A histidine stands in a strand of this target's binding site, amid aliphatic, aromatic and charged neighbours. The target is a GFA family protein from Litoreibacter, and the binder is an antibody Fv with a heavy chain (HC) and a light chain (LC). All structures and outcomes here are computed, and none has been confirmed by experiment.

Target: MSGSGAGTRQTASCHCGAVEITFTMKDDWSDARRCDCSLCRRVKPAALSSDVDALEVIRGQDTLKLYQFGTKTARHYFCGICGTHTHHQRRSNPSEMGVNVGCIVGADPRSAGDALWVDGVRHPNDPK

Starting binder: VH: EVQLVESGGGLVQPGGSLRLSCAASGFTIINKYIHWVRQAPGKGLEWVAAIYASSGKTYYADSVKGRFTISADTSKNTAYLQMNSLRAEDTAVYYCSRELHLIGFPVWGQGTLVTVSS VL: DIQMTQSPSSLSASVGDRVTITCRASQDIYNDLAWYQQKPGKAPKLLIYSASVLKSGVPSRFSGSRSGTDFTLTISSLQPEDFATYYCQQILSLPLTFGQGTKVEIK

Modelled complex:
Amino acid sequence: MSGSGAGTRQTASCHCGAVEITFTMKDDWSDARRCDCSLCRRVKPAALSSDVDALEVIRGQDTLKLYQFGTKTARHYFCGICGTHTHHQRRSNPSEMGVNVGCIVGADPRSAGDALWVDGVRHPNDPK
Amino acid sequence: EVQLVESGGGLVQPGGSLRLSCAASGFTIINKYIHWVRQAPGKGLEWVAAIYASSGKTYYADSVKGRFTISADTSKNTAYLQMNSLRAEDTAVYYCSRELHLIGFPVWGQGTLVTVSS
Amino acid sequence: DIQMTQSPSSLSASVGDRVTITCRASQDIYNDLAWYQQKPGKAPKLLIYSASVLKSGVPSRFSGSRSGTDFTLTISSLQPEDFATYYCQQILSLPLTFGQGTKVEIK
């Protein structure tokens, strides 16, 4: 199969438009993932993967806000104006970013409805 | 090819002024942080200043605040460092660099030497 | 401001040696640390970002690690082209401060 998925360049933006990023999809849309960690259970973003060096902030890098918790190895980025979670650096693989599917321009967020849940909570009794 | 080229270095007396240029090619500076970093002879790297051209936000090391002004001209794709009230301790090679989000400085210019002496 | 304390200031080593350089941050900087190599008369070259991720094209003998606020650059088997000065840099917040540098010299 050709045409879409891995290798495709995408644009994502926050709700207010102040933050805009471009990235190259590492995987297909069907490989979008959700995490059940304490942050993700509240914001619940399905995310597509990109390599860190294939992601570029093309607007509003000075508007991004970093949030970290727990072991503080994952880096979560939000628009400092509207609060939209746009992307995060994964704790399990710091060479890899997750991009919020809901921010991708032209995308239907329902396309990630069957996204795989990955364990953001280490079994059993991990600290949060 | 992404490149940064510094120019404008030279010999200047204490109290004097110089303007450094950092000409960019292969990318547009409007949505990037451009930084100045200096290195005194035989010494380490010291961060000096940064600008985010689209917002005009600027940042300075305490050692240069009030004396140096970083600016950008997006139509020429060039950043500048105006250095006033120069002191002997400002003697250094001045590099410009482009920051990439989460990566740091993958691209540096070749540097331009500023010598401040009587 | 976040201060980066790098050690040693210099070291002598032979080709094939394992070399370890350390950098300590004055406060938590998470994984926001880069390592650079600089040869005389040249601009610094980025080796590692996010504490442990090798930049594309950097030989696999280079590695980075983090324990709390302590960061380590390791060269597993020193090569002739690795004799240089190495700098750490925190990239969490402005001013983006550097360590003092470590000069790796031929023994």

Numbering is sequential along each chain as shown, not an antibody scheme.

The histidine is target H87, and in the starting model HC H101, in CDR-H3, hydrogen-bonds to it while contacting target V57 and Y77. Beside it, HC L102 and I103 meet a mostly hydrophobic patch that includes target V52 and M97. An acidic area lies nearby: HC K32 pairs with target E56, and HC K57 with target D62. The light chain covers a more basic edge, where LC D32 pairs with target R75 and LC Y30 rests against target Q68 and K72. Each variant below is compared with the reference, meaning the best design so far.

## Variant 1: LC Y30G

This change in CDR-L1 swaps a large aromatic side chain for none at all. Predicted affinity rises, and the variant becomes the reference. Y30 lies against target Q68 and K72, whereas G30 keeps only a marginal contact with K72. In exchange, neighbouring LC D28 forms a salt bridge with K72, and the backbone of LC N31 hydrogen-bonds to target R75. A likely reason is that losing the bulky tyrosine leaves the lysine to an acidic partner of opposite charge.

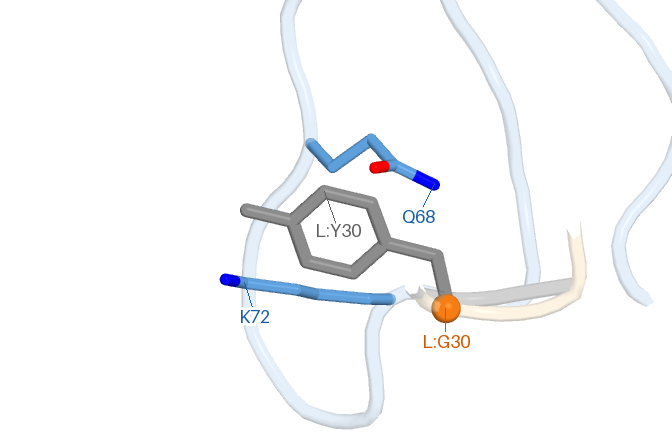
LC Y30G beside target Q68 and K72, with the old side chain in gray, the new residue in orange and the target's residues in blue. Only one of the repeated predictions is pictured each time, with dashes for its possible hydrogen bonds; the text counts only contacts that most of the models share.

## Variant 2: HC K57Y

In CDR-H2, lysine gives way to tyrosine at position 57. The variant comes out behind in the prediction, so the reference stays. K57 holds a salt bridge with target D62; Y57 has only a slight contact with that aspartate. The backbone hydrogen bond from LC N31 to target R75 also disappears. The probable cost is the positive charge, which tyrosine cannot supply to an acidic partner.

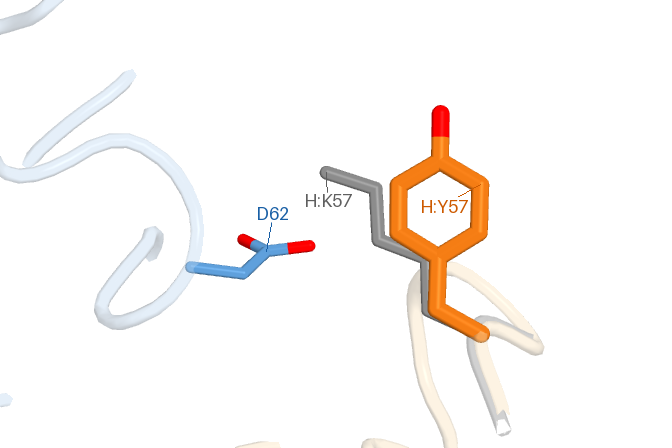
HC K57Y beside target D62.

## Variant 3: LC Y49R

Position 49 is a light-chain framework residue that touches the target, and here its tyrosine becomes arginine. The change is predicted to destabilize the complex strongly, and the reference is kept. Y49 contacts target V52, a small hydrophobic residue. For R49 the model gives no reliable placement, so its new contacts cannot be read. One plausible reason is that a charged side chain suits a valine less well than an aromatic one does.

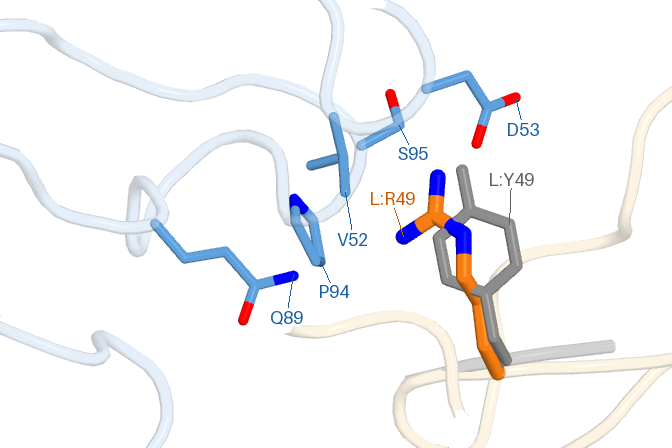
LC Y49R with target V52, D53, Q89, P94 and S95.

## Variant 4: HC H101Y

This change replaces the CDR-H3 histidine that meets target H87 with tyrosine. Predicted affinity falls sharply, and the reference does not move. Y101 still hydrogen-bonds to H87 and even reaches more of the target, touching L55, V57, Q61 and L64. Its neighbours fare less well: HC K32 loses its packing against target E56, and HC L102 loses contact with target V52 and R75. The larger side chain may be disturbing the loop around it, so that added contact at one position is paid for at others.

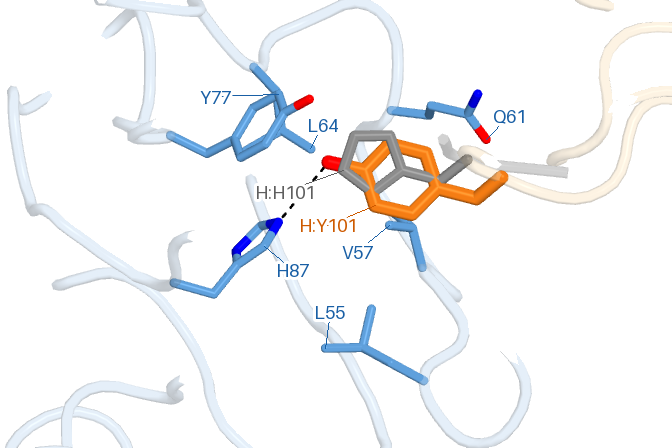
HC H101Y with target L55, V57, Q61, L64, Y77 and H87.

## Variant 5: HC H101V

The same histidine now becomes valine, which is smaller and nonpolar. The variant falls far behind in the prediction, leaving the reference as it was. H101 contacts target V57 and Y77 and hydrogen-bonds to H87, while V101 is not placed with confidence. Whatever its true position, a valine side chain cannot hydrogen-bond to H87, and that loss probably contributes.

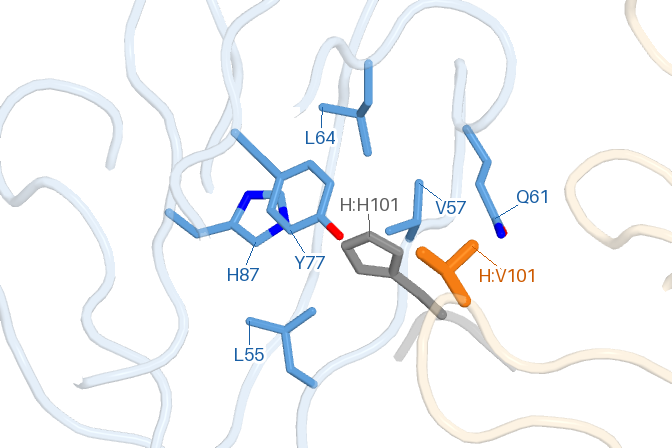
HC H101V laid onto the earlier design's pose, with target L55, V57, Q61, L64, Y77 and H87.

## Variant 6: HC L102I

One position along CDR-H3, leucine becomes isoleucine, a side chain of the same size and character but branched differently. This change is predicted to stabilize the complex, and the variant is the new reference. L102 touches target V52, R75, Y77 and M97; I102 keeps V52, Y77 and M97 but trades R75 for Q89. The hydrophobic contacts are largely preserved, and the contacts alone do not explain why isoleucine does better.

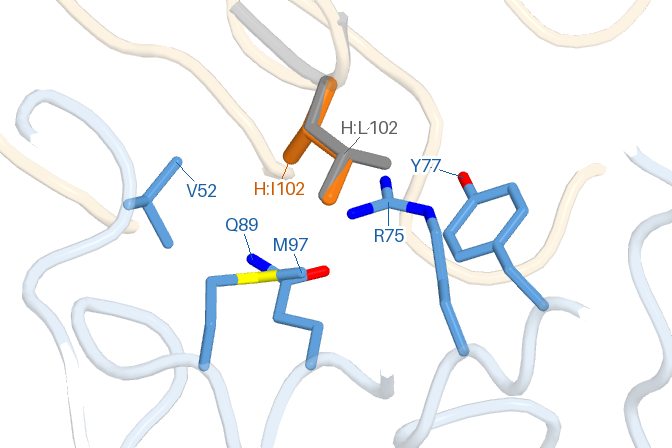
HC L102I with target V52, R75, Y77, Q89 and M97.

## Variant 7: HC K32N and HC S55H

Two changes arrive together, K32N in CDR-H1 and S55H in CDR-H2. Together they lower predicted affinity, and the reference holds. K32 has a salt bridge with target E56, while N32 has no lasting contact with the target. HC R98 pairs with E56 instead. H55 keeps the hydrogen bond to target D62 that S55 makes, but HC Y52 loses its contacts with target Q61. Removing the lysine's charge near a glutamate is a likely part of the cost, though the two changes are not separated here.

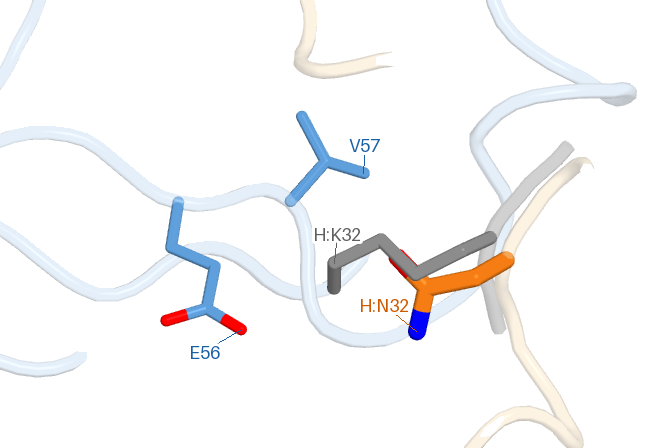
HC K32N with target E56 and V57.

## Variant 8: HC T28S and LC G30Y

T28S is a small change in CDR-H1, and G30Y puts the tyrosine back into CDR-L1. The pair comes out behind in the prediction, and the reference remains. Neither T28 nor S28 has a steady contact with the target. Y30 does gain a hydrogen bond and packing with target K72, but LC D28 loses its salt bridge to that lysine, and LC R66 loses its hydrogen bond to the backbone of target T71. The pair cannot be split, yet the result agrees with the first variant: a tyrosine here seems a poorer partner for K72 than the aspartate it displaces.

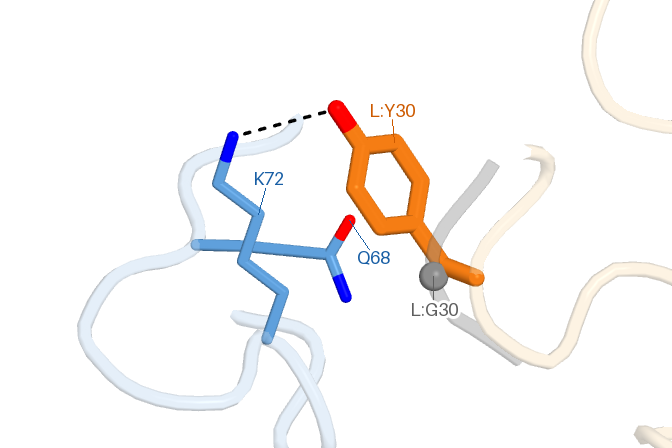
LC G30Y with target Q68 and K72.

## Variant 9: LC S52T

In CDR-L2, serine becomes threonine, adding one methyl group. Predicted affinity is essentially unchanged, and the reference is retained. Both S52 and T52 make only a faint contact with target P94. With so little interaction before or after, a small increase in size would be expected to matter little.

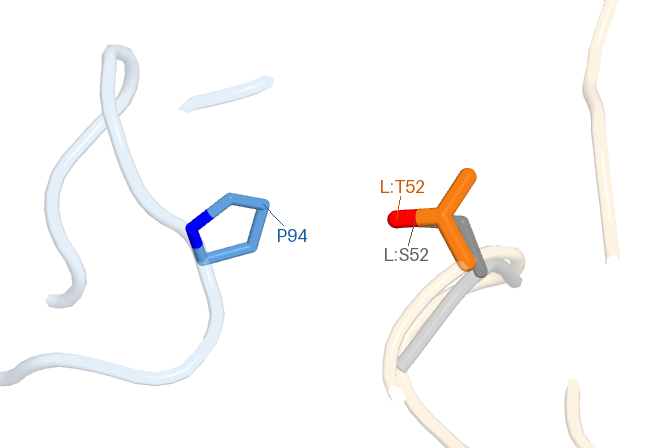
LC S52T beside target P94.

## Variant 10: HC T58I and HC L100K

T58I lies in CDR-H2 and L100K in CDR-H3. With both in place, predicted affinity rises, and this variant becomes the reference. Position 58 has no steady target contact before or after. L100 has none either, but K100 forms salt bridges with target D53 and E56 and hydrogen-bonds to the backbone of D53. Elsewhere, HC N31 reaches target R59, HC K57 adds a hydrogen bond to the backbone of D62, and HC E99 hydrogen-bonds to Q61. HC K32 gives up its packing against E56 but keeps the salt bridge. A positive charge between two acidic residues offers a natural explanation, although T58I is never tested alone.

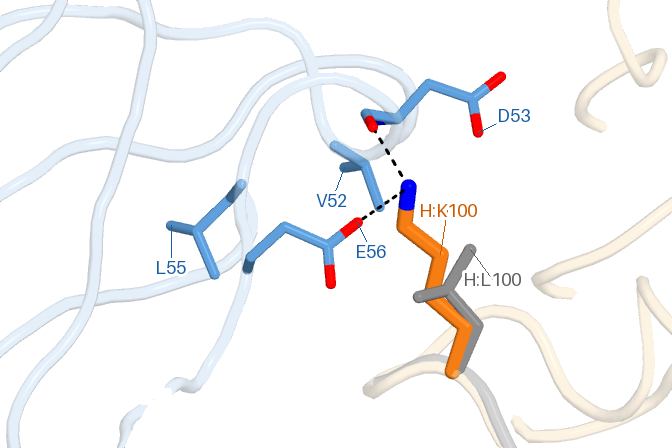
HC L100K with target V52, D53, L55 and E56.

## Variant 11: HC H101Y

Tyrosine at position 101 is tried again, now beside K100 and I102. The predicted loss is again large, and the reference stands. Y101 keeps its hydrogen bond to target H87 and touches L55, V57, Q61 and Y77. Meanwhile HC K100 loses its salt bridge with target D53, though it gains contacts with L55 and E56, and HC N31 lets go of R59. As before, the bulkier residue probably unsettles its neighbours.

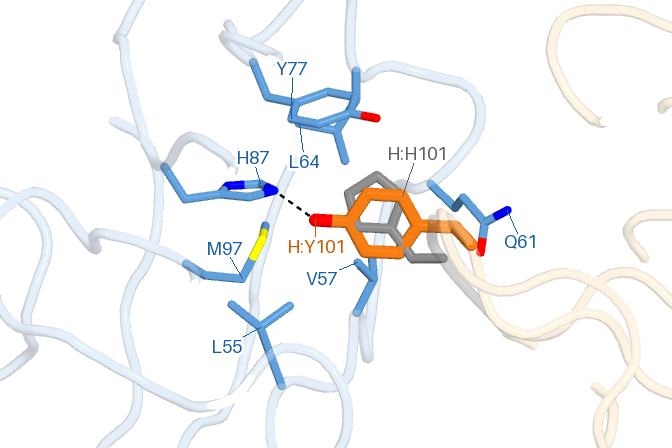
HC H101Y with target L55, V57, Q61, L64, Y77, H87 and M97.

## Variant 12: HC Y52Q

In CDR-H2, this change exchanges an aromatic residue for a smaller polar one. It is predicted to destabilize the complex, and the reference is unchanged. Y52 hydrogen-bonds to the backbone of target G60 and Q61 and packs against Q61 and D62, but Q52 only grazes the last two. HC S55 also loses its hydrogen bond to D62, although HC Y33 gains one. Glutamine is polar too, so the missing aromatic surface is a reasonable suspect.

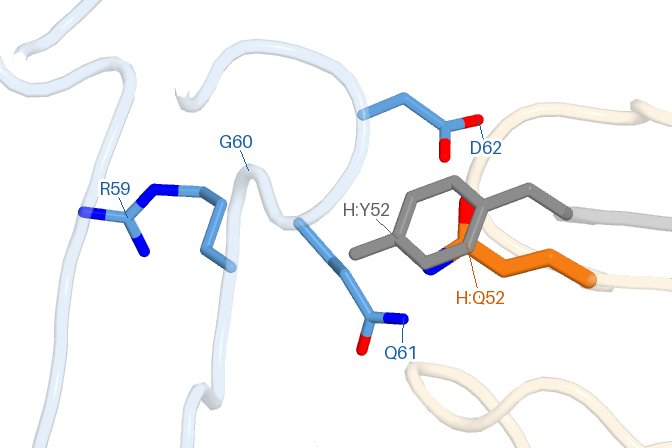
HC Y52Q with target R59, G60, Q61 and D62.

## Variant 13: LC Y49F

Here the framework tyrosine loses only its hydroxyl group. The prediction shows no real difference, so the reference carries on. Y49 and F49 both rest against target V52. The aromatic ring appears to be enough for this contact.

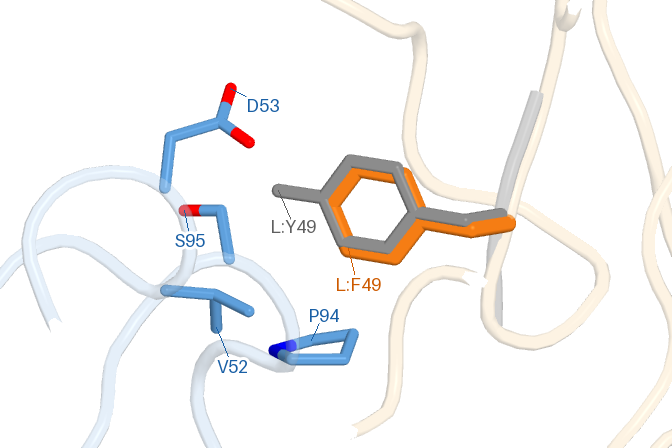
LC Y49F with target V52, D53, P94 and S95.

## Variant 14: HC K32D and HC Y52F

K32D reverses a charge in CDR-H1, and Y52F removes a hydroxyl in CDR-H2. Predicted affinity drops steeply with the two combined, and the reference is kept. K32 pairs with target E56 and hydrogen-bonds to the backbone of V57, whereas D32 has just a weak contact with Q61. F52 still packs against Q61 and D62 but loses the hydrogen bonds to the backbone of G60 and Q61. HC Y33 also loses its contacts with Q61 and D62. An aspartate near a glutamate is an unfavourable match of charges, but the share owed to each change stays unknown.

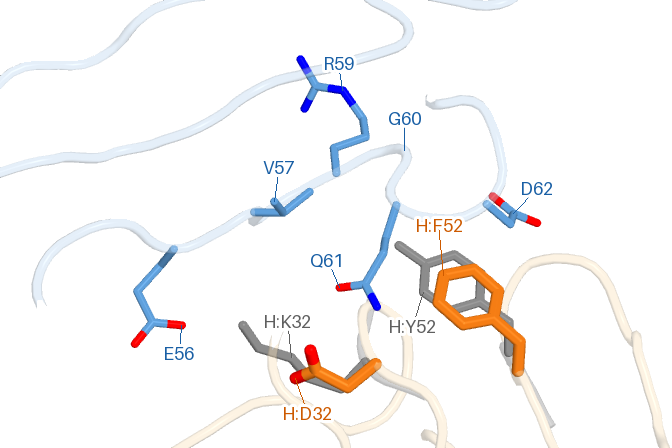
HC K32D and Y52F with target E56, V57, R59, G60, Q61 and D62.

## Variant 15: HC I103V

This change trims one carbon from a hydrophobic side chain in CDR-H3. Predicted affinity holds level, and the reference does not change. I103 packs against target V52 and D53, and V103 touches them only lightly. HC K100 gives up its salt bridge with D53 while gaining a hydrogen bond to the backbone of L55. Valine remains hydrophobic, which may be why the shift costs so little.

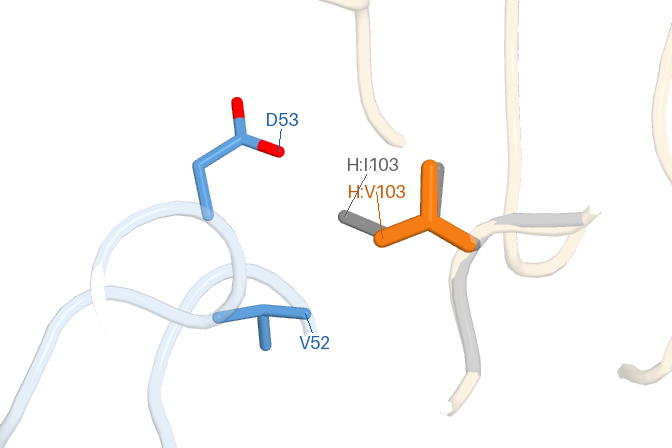
HC I103V with target V52 and D53.

## Variant 16: HC S55K and LC Y49R

S55K adds a positive charge in CDR-H2, and Y49R returns arginine to the light-chain framework. The combination comes out behind in the prediction, and the reference stays put. K55 gains a salt bridge with target D62 and a hydrogen bond to T63, while R49 exchanges the contact with V52 for a salt bridge with D53. On the other side, HC Y52 loses its contacts with Q61, and HC N31 no longer packs against I58. Both new charges find acidic partners, so charge matching alone evidently does not decide the result.

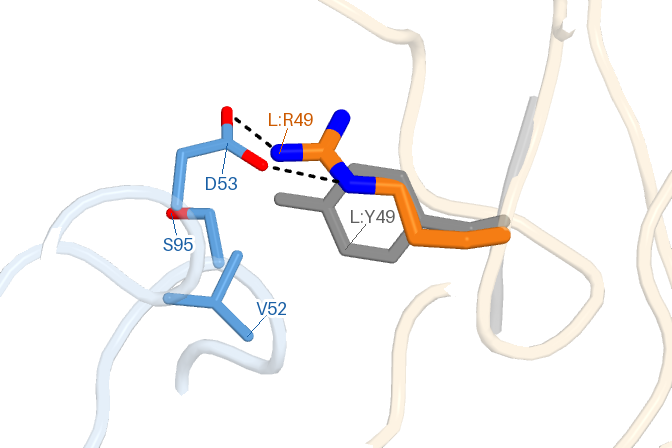
LC Y49R with target V52, D53 and S95.

## Variant 17: LC D32N

In CDR-L1, aspartate becomes asparagine, which is similar in size but uncharged. Predicted affinity stays about where it was, and the reference is not replaced. D32 has a salt bridge with target R75; N32 hydrogen-bonds to both R75 and Q68. HC K100 loses its salt bridge with D53, and HC N31 its contact with R59. The new polar contacts may offset the lost charge pair.

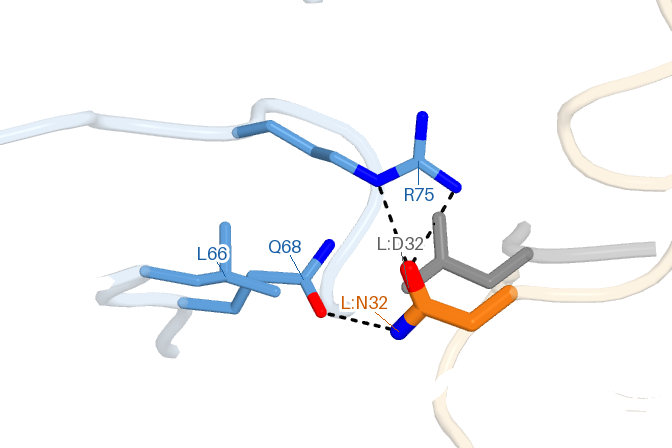
LC D32N with target L66, Q68 and R75.

## The final design

The best design overall is the reference set by HC T58I and L100K, which also carries LC Y30G and HC L102I. Its predicted affinity is far above that of the starting binder.

Final binder: VH: EVQLVESGGGLVQPGGSLRLSCAASGFTIINKYIHWVRQAPGKGLEWVAAIYASSGKIYYADSVKGRFTISADTSKNTAYLQMNSLRAEDTAVYYCSREKHIIGFPVWGQGTLVTVSS VL: DIQMTQSPSSLSASVGDRVTITCRASQDIGNDLAWYQQKPGKAPKLLIYSASVLKSGVPSRFSGSRSGTDFTLTISSLQPEDFATYYCQQILSLPLTFGQGTKVEIK

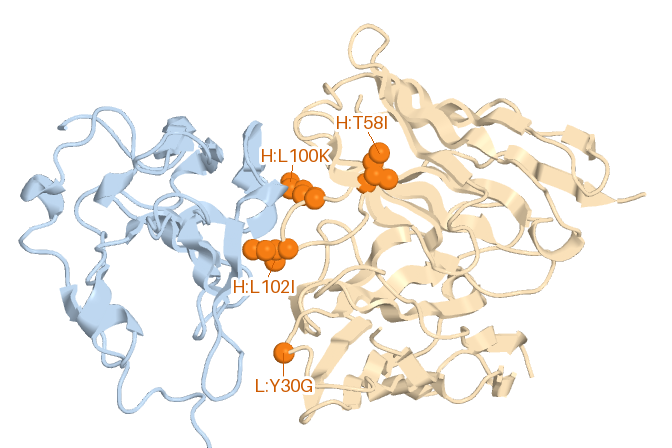
The whole final complex, with the target in pale blue, the binder in pale orange and the side chains that differ from the start as orange spheres.

## What this target wants from a binder

The predictions favor histidine at HC 101, facing target H87: tyrosine fails there twice and valine once, each time by a wide margin. Next to it, HC 102 prefers isoleucine to leucine, while HC 103 accepts isoleucine or valine against target V52.

The acidic residues D53, E56 and D62 call for positive charge, but in the right places. Lysine at HC 57 is supported by a change tested alone. Lysine at HC 32 and HC 100 is supported only by paired changes, as is serine at HC 55, where an added lysine does not help in combination. HC 52 favors tyrosine over glutamine, and the value of its hydroxyl is unresolved.

On the light chain, position 49 wants an aromatic ring, either tyrosine or phenylalanine, and arginine is best avoided. Glycine at position 30 appears to let D28 pair with target K72. Position 32 tolerates aspartate or asparagine near target R75, and position 52 accepts serine or threonine. Above all, the predictions advise against judging a change by its own new contacts, since larger or charged side chains can gain them while the rest of the interface loses more.